# Side-chain replacements in a minibinder against Bacillus sigma-70

The target was RNA polymerase subunit sigma-70 from Bacillus.

Target sequence: MSGKQSKYKLAFKDFLEGVKYKDIANKYSVSVSTVKSWRSRYWEDMINEKGLKNVSEKVAKLQKSREKTLRNKIRDDLYEQLGTNGIIHAHFMDLVEDYMSFWDIKNKLIADVKDRGVSVLGANGFMKKNDSINELNKTNTQMLKILNELGLKAVSEEVDDDDIDL

Starting binder sequence: SDEEDYEAFRNFNRELDKLMEEAKKSGGSADPIKLAKKGLKLFKKVKKQLKNRKRLQRIAAKNLKIFLKFLVKEFKDEEFAKFVEKALNN

Co-folded model of the target and the binder:
């Protein structure tokens, strides 16, 4: 019986594509009256749900795209700063990649603190500090150490003279 | 993809690093013009690989400039130094 109830779900795609009701009825071996009932009972609500789901998916996709753009900007900034400081040896690039790995970890730890809060229930039943806070501090310390090894500090001044065209 | 672009960029820098080591090992006996031509060929390749990443292209160009200046210091060839200076300022 569940197979019969799923016919209106399978036919929803045909409805959206503009297939005529008589052709839908023939395809799924039902009456035209049944197809018209599917529209009023199911498809109108499913259109609304699909629209809300599509908006939600587009918002999530936009957030992911903005995070990826920020990540690339940071990574490019680090590579550019190495060149500006005259540091083009290959092993410094590994430090940049290590920094980006820690940056990813930092963001996951921040997300965990936002999700679970600063205090969590411990195994013994007492509230304790969220371990992600300590790991976030360690991660920040490691990231600062990498910046120092690269010879990079937080500076506001800009490097000009980057318009070489070869 | 983004990772392919960063790998091309890192590979360009690795190859420049190898050329700088070759220059150091030569003790001044290598031809700085040949090394410079190798660096320029590597840059033309990476510029094409990075066609969608204009910022990485500019960073690669800056690194090529650093490489050429390194060759000027390493070989102390006045004619080559003038050639590099002219090329970088024009």
């Amino acid at each position: 019986m569940s197979g019969k109830q799923s016919k209106y779900k399978l036919a929803f795609k045909d409805f959206l594509e503009g297939v005529k009701y008589k052709d839908i009825a023939n395809k799924y071996s039902v009456s035209v009256s049944t197809v018209k009932s599917w529209r009023s009972r199911y498809w109108e609500d499913m259109i609304n749900e699909k629209g809300l789901k599509n908006v939600s998916e587009k918002v999530a996709k936009l957030q992911k795209s903005r995070e990826k753009t920020l990540r690339n900007k940071i990574r490019d900034d680090l590579y550019e700063q190495l060149g500006t400081n005259g540091i083009i040896h290959a092993h410094f690039m590994d430090l940049v990649e290590d920094y980006m790995s820690f940056w990813d970890i930092k963001n996951k730890l921040i997300a965990d603190v936002k999700d679970r809060g600063v205090s969590v229930l411990g195994a013994n039943g007492f509230m304790k500090k969220n371990d992600s806070i300590n790991e976030l501090n360690k991660t920040n310390t490691q990231m600062l150490k990498i910046l120092n090894e690269l010879g990079l500090k937080a500076v506001s001044e800009e490097v000009d003279d980057d318009d070489i065209d070869l | 993809s983004d990772e392919e672009d960063y790998e091309a960029f890192r590979n360009f820098n690795r190859e420049l690093d190898k050329l700088m080591e070759e220059a150091k090992k030569s003790g001044g006996s290598a031809d700085p013009i040949k090394l410079a031509k190798k660096g320029l060929k590597l840059f033309k390749k990476v510029k094409k690989q990075l066609k969608n990443r204009k910022r990485l292209q500019r960073i690669a160009a800056k690194n090529l400039k650093i490489f050429l200046k390194f060759l000027v210091k390493e070989f102390k060839d006045e004619e080559f130094a003038k050639f590099v200076e002219k090329a970088l300022n024009n």

All structures and changes in binding described here were predicted by computation, and none was measured.

## Asp2Phe, Phe9Leu, Asn13Asp and Lys47Arg

Predicted affinity fell sharply with Asp2Phe, Phe9Leu, Asn13Asp and Lys47Arg, and no reliable complex emerged. In the baseline, the starting design, Asp2 of binder helix 1 formed a salt bridge with target Lys68 and a hydrogen bond with Asn72. Phenylalanine can form neither. Binder Phe9 and Asn13 had rested against target Tyr79 and Met93, respectively, while Lys47 in helix 2 had no persistent contact.

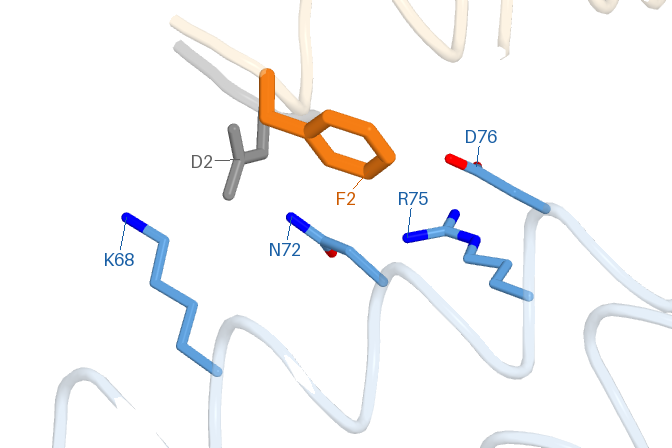
Asp2Phe overlaid on the baseline pose near target Lys68 and Asn72, with the old side chain gray, the new one orange and target residues blue. The close-ups each come from a single predicted structure, whose polar contacts are dashed; a bond that most other predictions lack is treated as absent in the text.

## Tyr6His and Phe9Met

The design carrying Tyr6His and Phe9Met was predicted to bind far more weakly and could not be placed with confidence. Tyr6, in binder helix 1, had hydrogen-bonded to target Asp76 and the Asn72 backbone while lying against Arg75 and Tyr79. Histidine is shorter and methionine has no ring, so the pair may have covered target Tyr79 poorly.

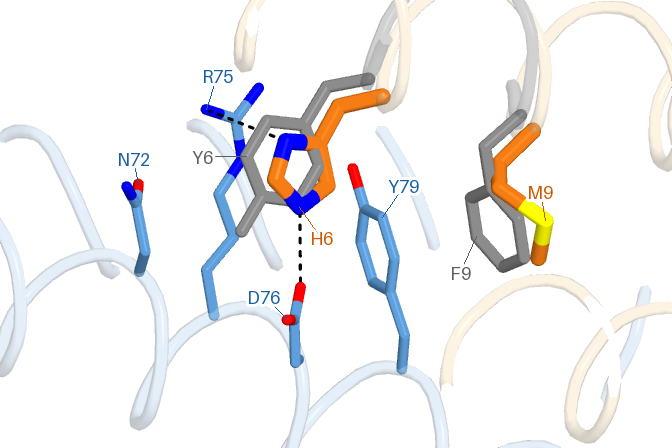
Tyr6His and Phe9Met beside target Asn72, Arg75, Asp76 and Tyr79.

## Asp2Gly, Tyr6Met, Asp17Val and Lys47Glu

Together, Asp2Gly, Tyr6Met, Asp17Val and Lys47Glu were predicted to be strongly deleterious, leaving the pose uncertain. The replacements removed the charge at binder position 2 and the hydroxyl at position 6. Further along helix 1, valine could not reproduce the hydrogen bonds from Asp17 to target His89 and the Ala90 backbone. Any of these losses could have contributed.

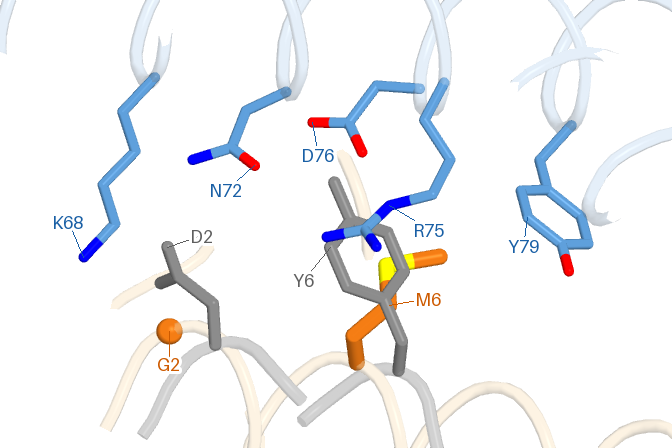
Tyr6Met and Asp2Gly with target Lys68, Asn72, Asp76 and Tyr79.

## Asp17Glu and Lys62Leu

With Asp17Glu and Lys62Leu, predicted affinity rose, and this design became the baseline. Binder Glu17 preserved the hydrogen bonds to target His89 and Ala90. In binder helix 3, Lys62 had only grazed target Glu80 and Thr84, whereas Leu62 settled against Gly83, and binder Ile66 also reached target Gly86. Glycine leaves room for a nonpolar neighbor, which may explain the gain, although neither replacement was tested alone.

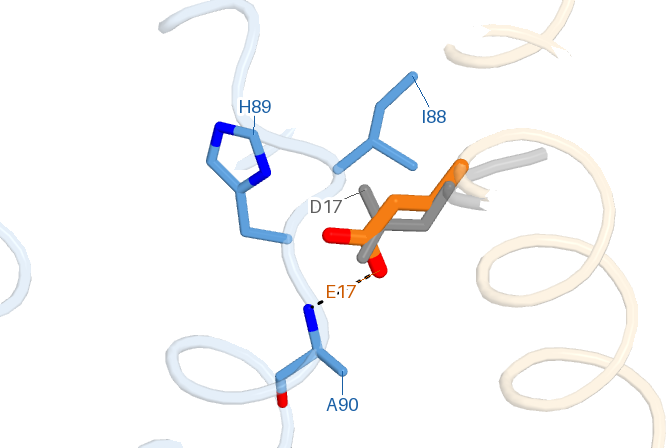
Asp17Glu next to target Ile88, His89 and Ala90.

## Phe9Tyr, Asn13Val, Asn52Lys and Glu85Asp

Predicted affinity was much lower after Phe9Tyr, Asn13Val, Asn52Lys and Glu85Asp, and the binder had no dependable placement. Binder positions 52 (loop) and 85 (helix 4) had made no lasting contacts. Suspicion therefore fell on the added hydroxyl near target Tyr79 and on valine near target Met93, since its branched side chain is poorly suited to helices.

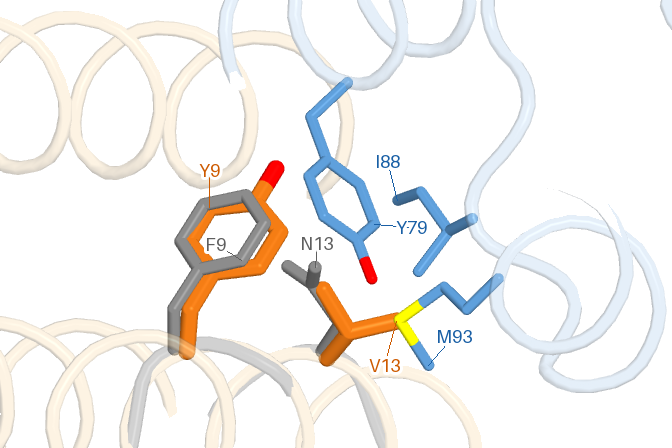
Phe9Tyr and Asn13Val superimposed on the baseline pose by target Tyr79, Ile88 and Met93.

## Asn13Phe, Arg14Leu, Glu17Arg and Asn63Glu

The combination of Asn13Phe, Arg14Leu, Glu17Arg and Asn63Glu was predicted to impair binding severely. Binder Phe13 added contact with target Ile88, Leu14 met Ala90, and Glu63 remained marginal. However, binder Arg17 lay against target Ile88 and lost the hydrogen bonds to His89 and Ala90. Binder Arg10 also shifted from target Tyr79 and Glu97 toward a salt bridge with Asp94. The new nonpolar contacts apparently did not offset this rearrangement.

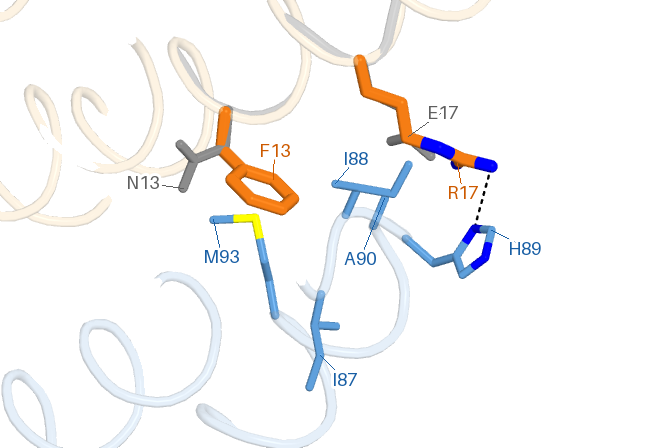
Glu17Arg and Asn13Phe among target Ile88, His89, Ala90 and Met93.

## Glu17Asp, Asn63Gly, Ile66Pro and Phe80Leu

Glu17Asp, Asn63Gly, Ile66Pro and Phe80Leu were predicted to improve binding and were carried into the new baseline. The restored binder Asp17 hydrogen-bonded to target His89, though not to Ala90. In binder helix 3, Gly63 gave up slight contacts, and Pro66 met target Ile87 where Ile66 had touched Gly83, Gly86 and Ile88. Binder Met20 also reached Ile87, while Leu80 in helix 4 made no stable target contact. Enclosing the hydrophobic Ile87 may have helped, but no single replacement could be credited.

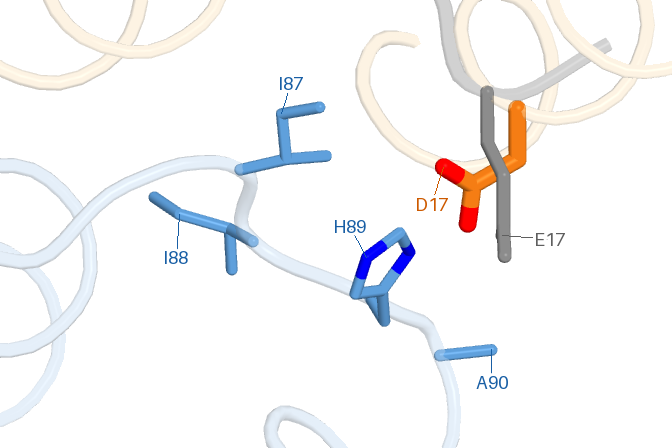
Glu17Asp alongside target Ile87, Ile88, His89 and Ala90.

## Asp2His and Asn13Val

Introducing Asp2His and Asn13Val caused a steep fall in predicted affinity, with no trustworthy pose. Histidine lacks the negative charge that had paired with target Lys68. Valine again displaced binder Asn13, which by now touched both Ile88 and Met93 of the target. The two effects could not be separated.

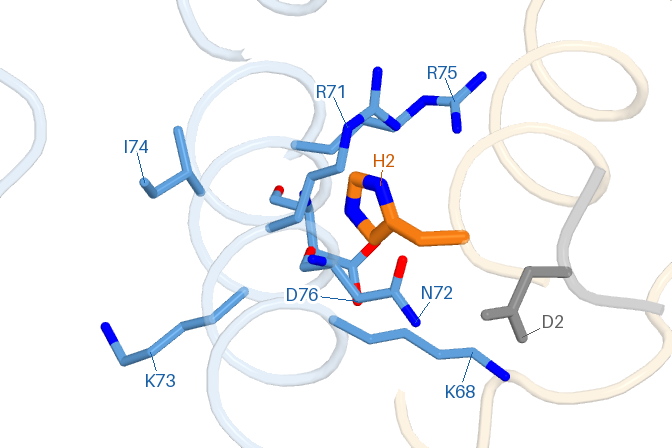
Asp2His laid over the baseline pose near target Lys68 and Asn72.

## Asp17Leu and Arg55Lys

The pair Asp17Leu and Arg55Lys was predicted to be neutral, and the baseline was kept. In binder helix 3, Lys55 preserved the salt bridges from Arg55 to target Asp77 and Glu80, suggesting that either cation served. Binder Leu17 traded the hydrogen bond to target His89 for nonpolar contact with Ile87 and His89, while binder Pro66 lost Ile87. The hydrogen bond thus appeared dispensable in this setting.

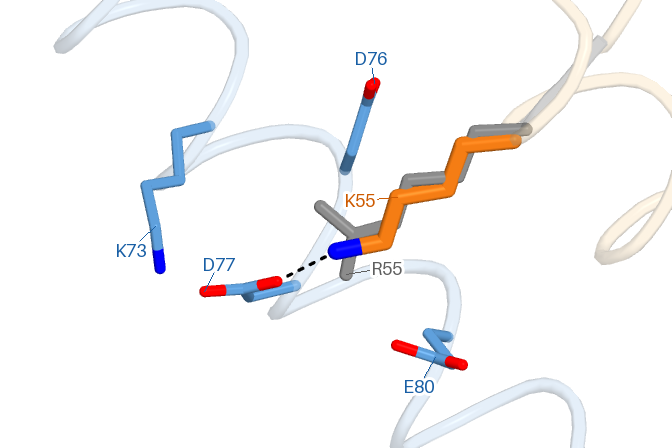
Arg55Lys facing target Asp76, Asp77 and Glu80.

## Asp2Glu, Tyr6Thr, Arg53Tyr and Leu56Phe

Far weaker binding was predicted for Asp2Glu, Tyr6Thr, Arg53Tyr and Leu56Phe, and the complex was poorly defined. Glutamate kept the charge at binder position 2, but threonine was probably too short to replace Tyr6. Tyrosine could not reproduce the salt bridge from Arg53, in a binder loop, to target Asp76, which binder Leu56 in helix 3 had only brushed. Two polar partners of Asp76 were thus removed at once.

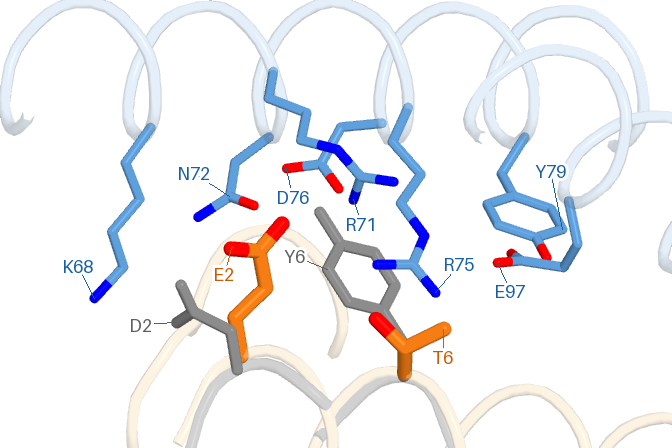
Tyr6Thr and Asp2Glu overlaid on the baseline pose with target Lys68, Asn72, Asp76 and Tyr79.

## Glu3Tyr and Arg53Gln

Glu3Tyr with Arg53Gln lowered predicted affinity greatly and gave no credible pose. Glu3 in binder helix 1 had formed a salt bridge with target Arg75, and binder Arg53 another with Asp76. Both new side chains were uncharged, suggesting that at least one of these pairings mattered.

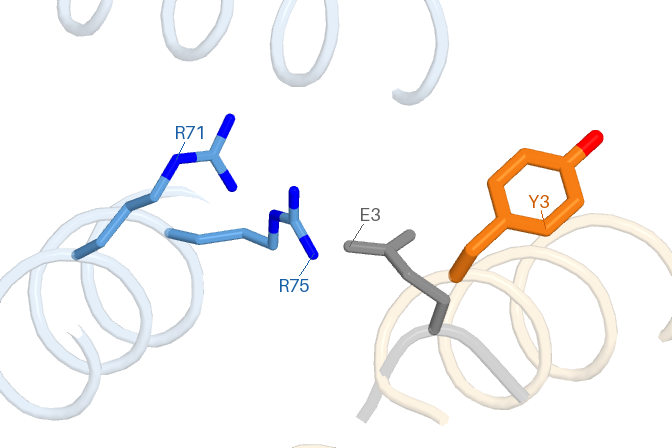
Glu3Tyr near target Arg71 and Arg75.

## Asn13Tyr, Asp17Glu, Pro66Thr and Glu78Pro

Predicted affinity was essentially unchanged by Asn13Tyr, Asp17Glu, Pro66Thr and Glu78Pro, so the baseline stood. Binder Tyr13 kept contact with target Ile88 and Met93, and Glu17 regained the hydrogen bond to Ala90, while Tyr6 lost its bond to Asn72. Binder Thr66 and Met20 left target Ile87 for Ile88, and Pro78 in helix 4 had no regular target partner. This target loop seemed to accept more than one packing arrangement.

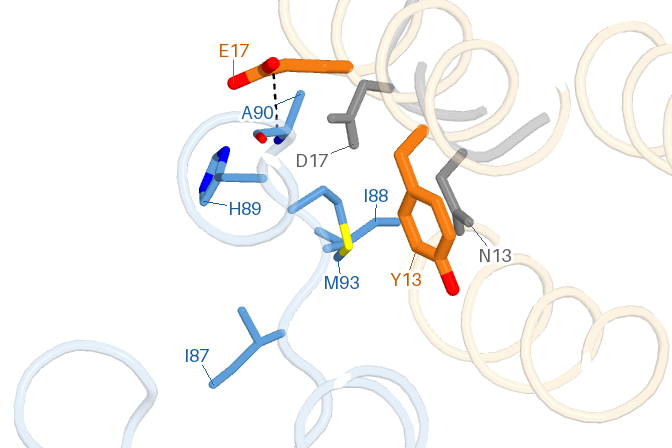
Asp17Glu and Asn13Tyr with target Ile88, His89, Ala90 and Met93.

## Arg55Trp and Leu56Phe

Arg55Trp and Leu56Phe were predicted to be highly deleterious, and the binder's position became uncertain. Unlike lysine, tryptophan at binder position 55 could not form salt bridges with target Asp77 and Glu80. Two bulky rings probably suited this acidic surface poorly.

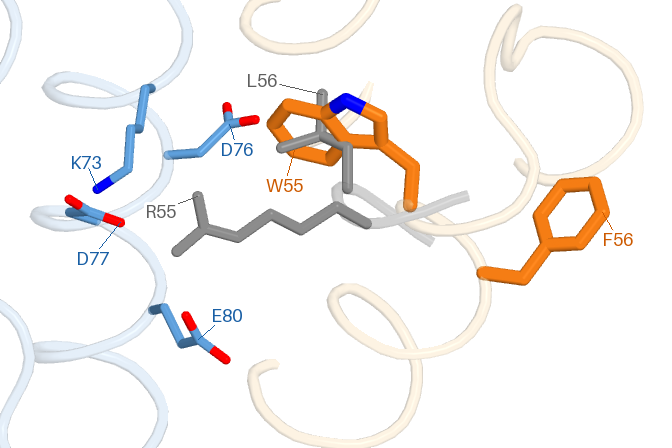
Arg55Trp and Leu56Phe superimposed on the baseline pose beside target Asp76, Asp77 and Glu80.

## Glu3Gln, Asn13Tyr, Arg53Asn and Leu56Tyr

The design with Glu3Gln, Asn13Tyr, Arg53Asn and Leu56Tyr was predicted to bind much more weakly and lacked a convincing pose. Binder Tyr13 had been tolerated earlier. Likelier causes were the loss of the charges paired with target Arg75 and Asp76, or the larger ring at binder position 56.

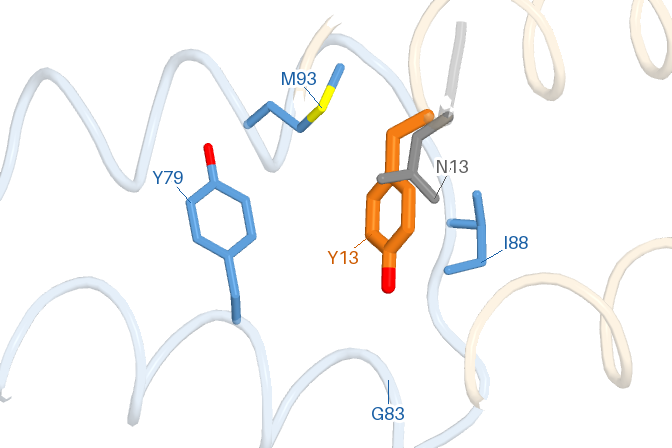
Asn13Tyr near target Tyr79, Ile88 and Met93.

## Asp2Pro and Glu3Leu

Predicted affinity dropped steeply with Asp2Pro and Glu3Leu, and no reliable complex was obtained. Both acids at the start of binder helix 1 became nonpolar, presumably leaving target Lys68 and Arg75 without their salt bridges.

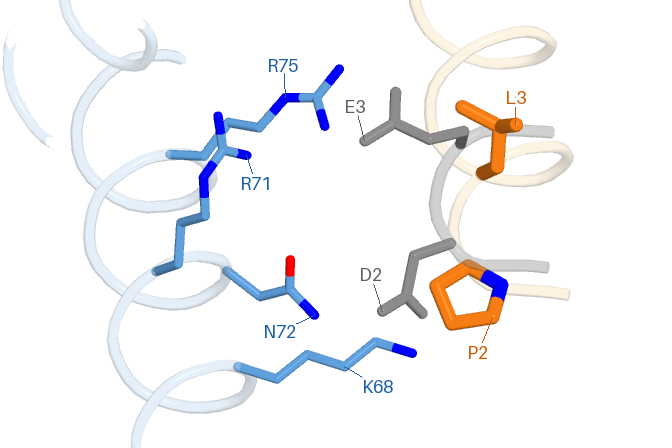
Asp2Pro and Glu3Leu opposite target Lys68, Asn72 and Arg75.

## Final design and target preferences

The best design carried Lys62Leu, Asn63Gly, Ile66Pro and Phe80Leu, with position 17 returned to aspartate. Its predicted affinity was far higher than that of the starting design, and its interface was modelled with confidence.

Final binder sequence: SDEEDYEAFRNFNRELDKLMEEAKKSGGSADPIKLAKKGLKLFKKVKKQLKNRKRLQRIAALGLKPFLKFLVKEFKDEELAKFVEKALNN

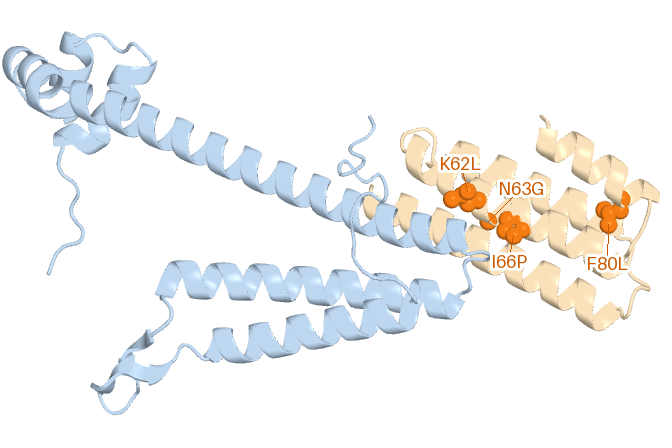
The final complex, with the target pale blue, the binder pale orange and side chains differing from the start as orange spheres.

Because replacements were always combined, the preferences of single positions remain inferences. The predictions favored acids at binder positions 2 and 3, facing target Lys68 and Arg75, and cations at 53 and 55, facing target Asp76, Asp77 and Glu80. They also favored keeping binder Tyr6 and Phe9 against target Tyr79. Binder Arg10, paired with target Glu97, and Ile59, against Asp76, Tyr79 and Glu80, contributed to the interface but were never varied.

Predicted gains accompanied nonpolar contact from binder Leu62 to target Gly83, and from binder Met20 and Pro66 to target Ile87. Binder position 17 accepted aspartate, glutamate or leucine, position 13 asparagine or tyrosine, and position 66 proline or threonine. The predictions argued against removing the paired charges or replacing the two aromatics and, less directly, against valine at binder position 13, arginine at 17 and aromatic rings at 56.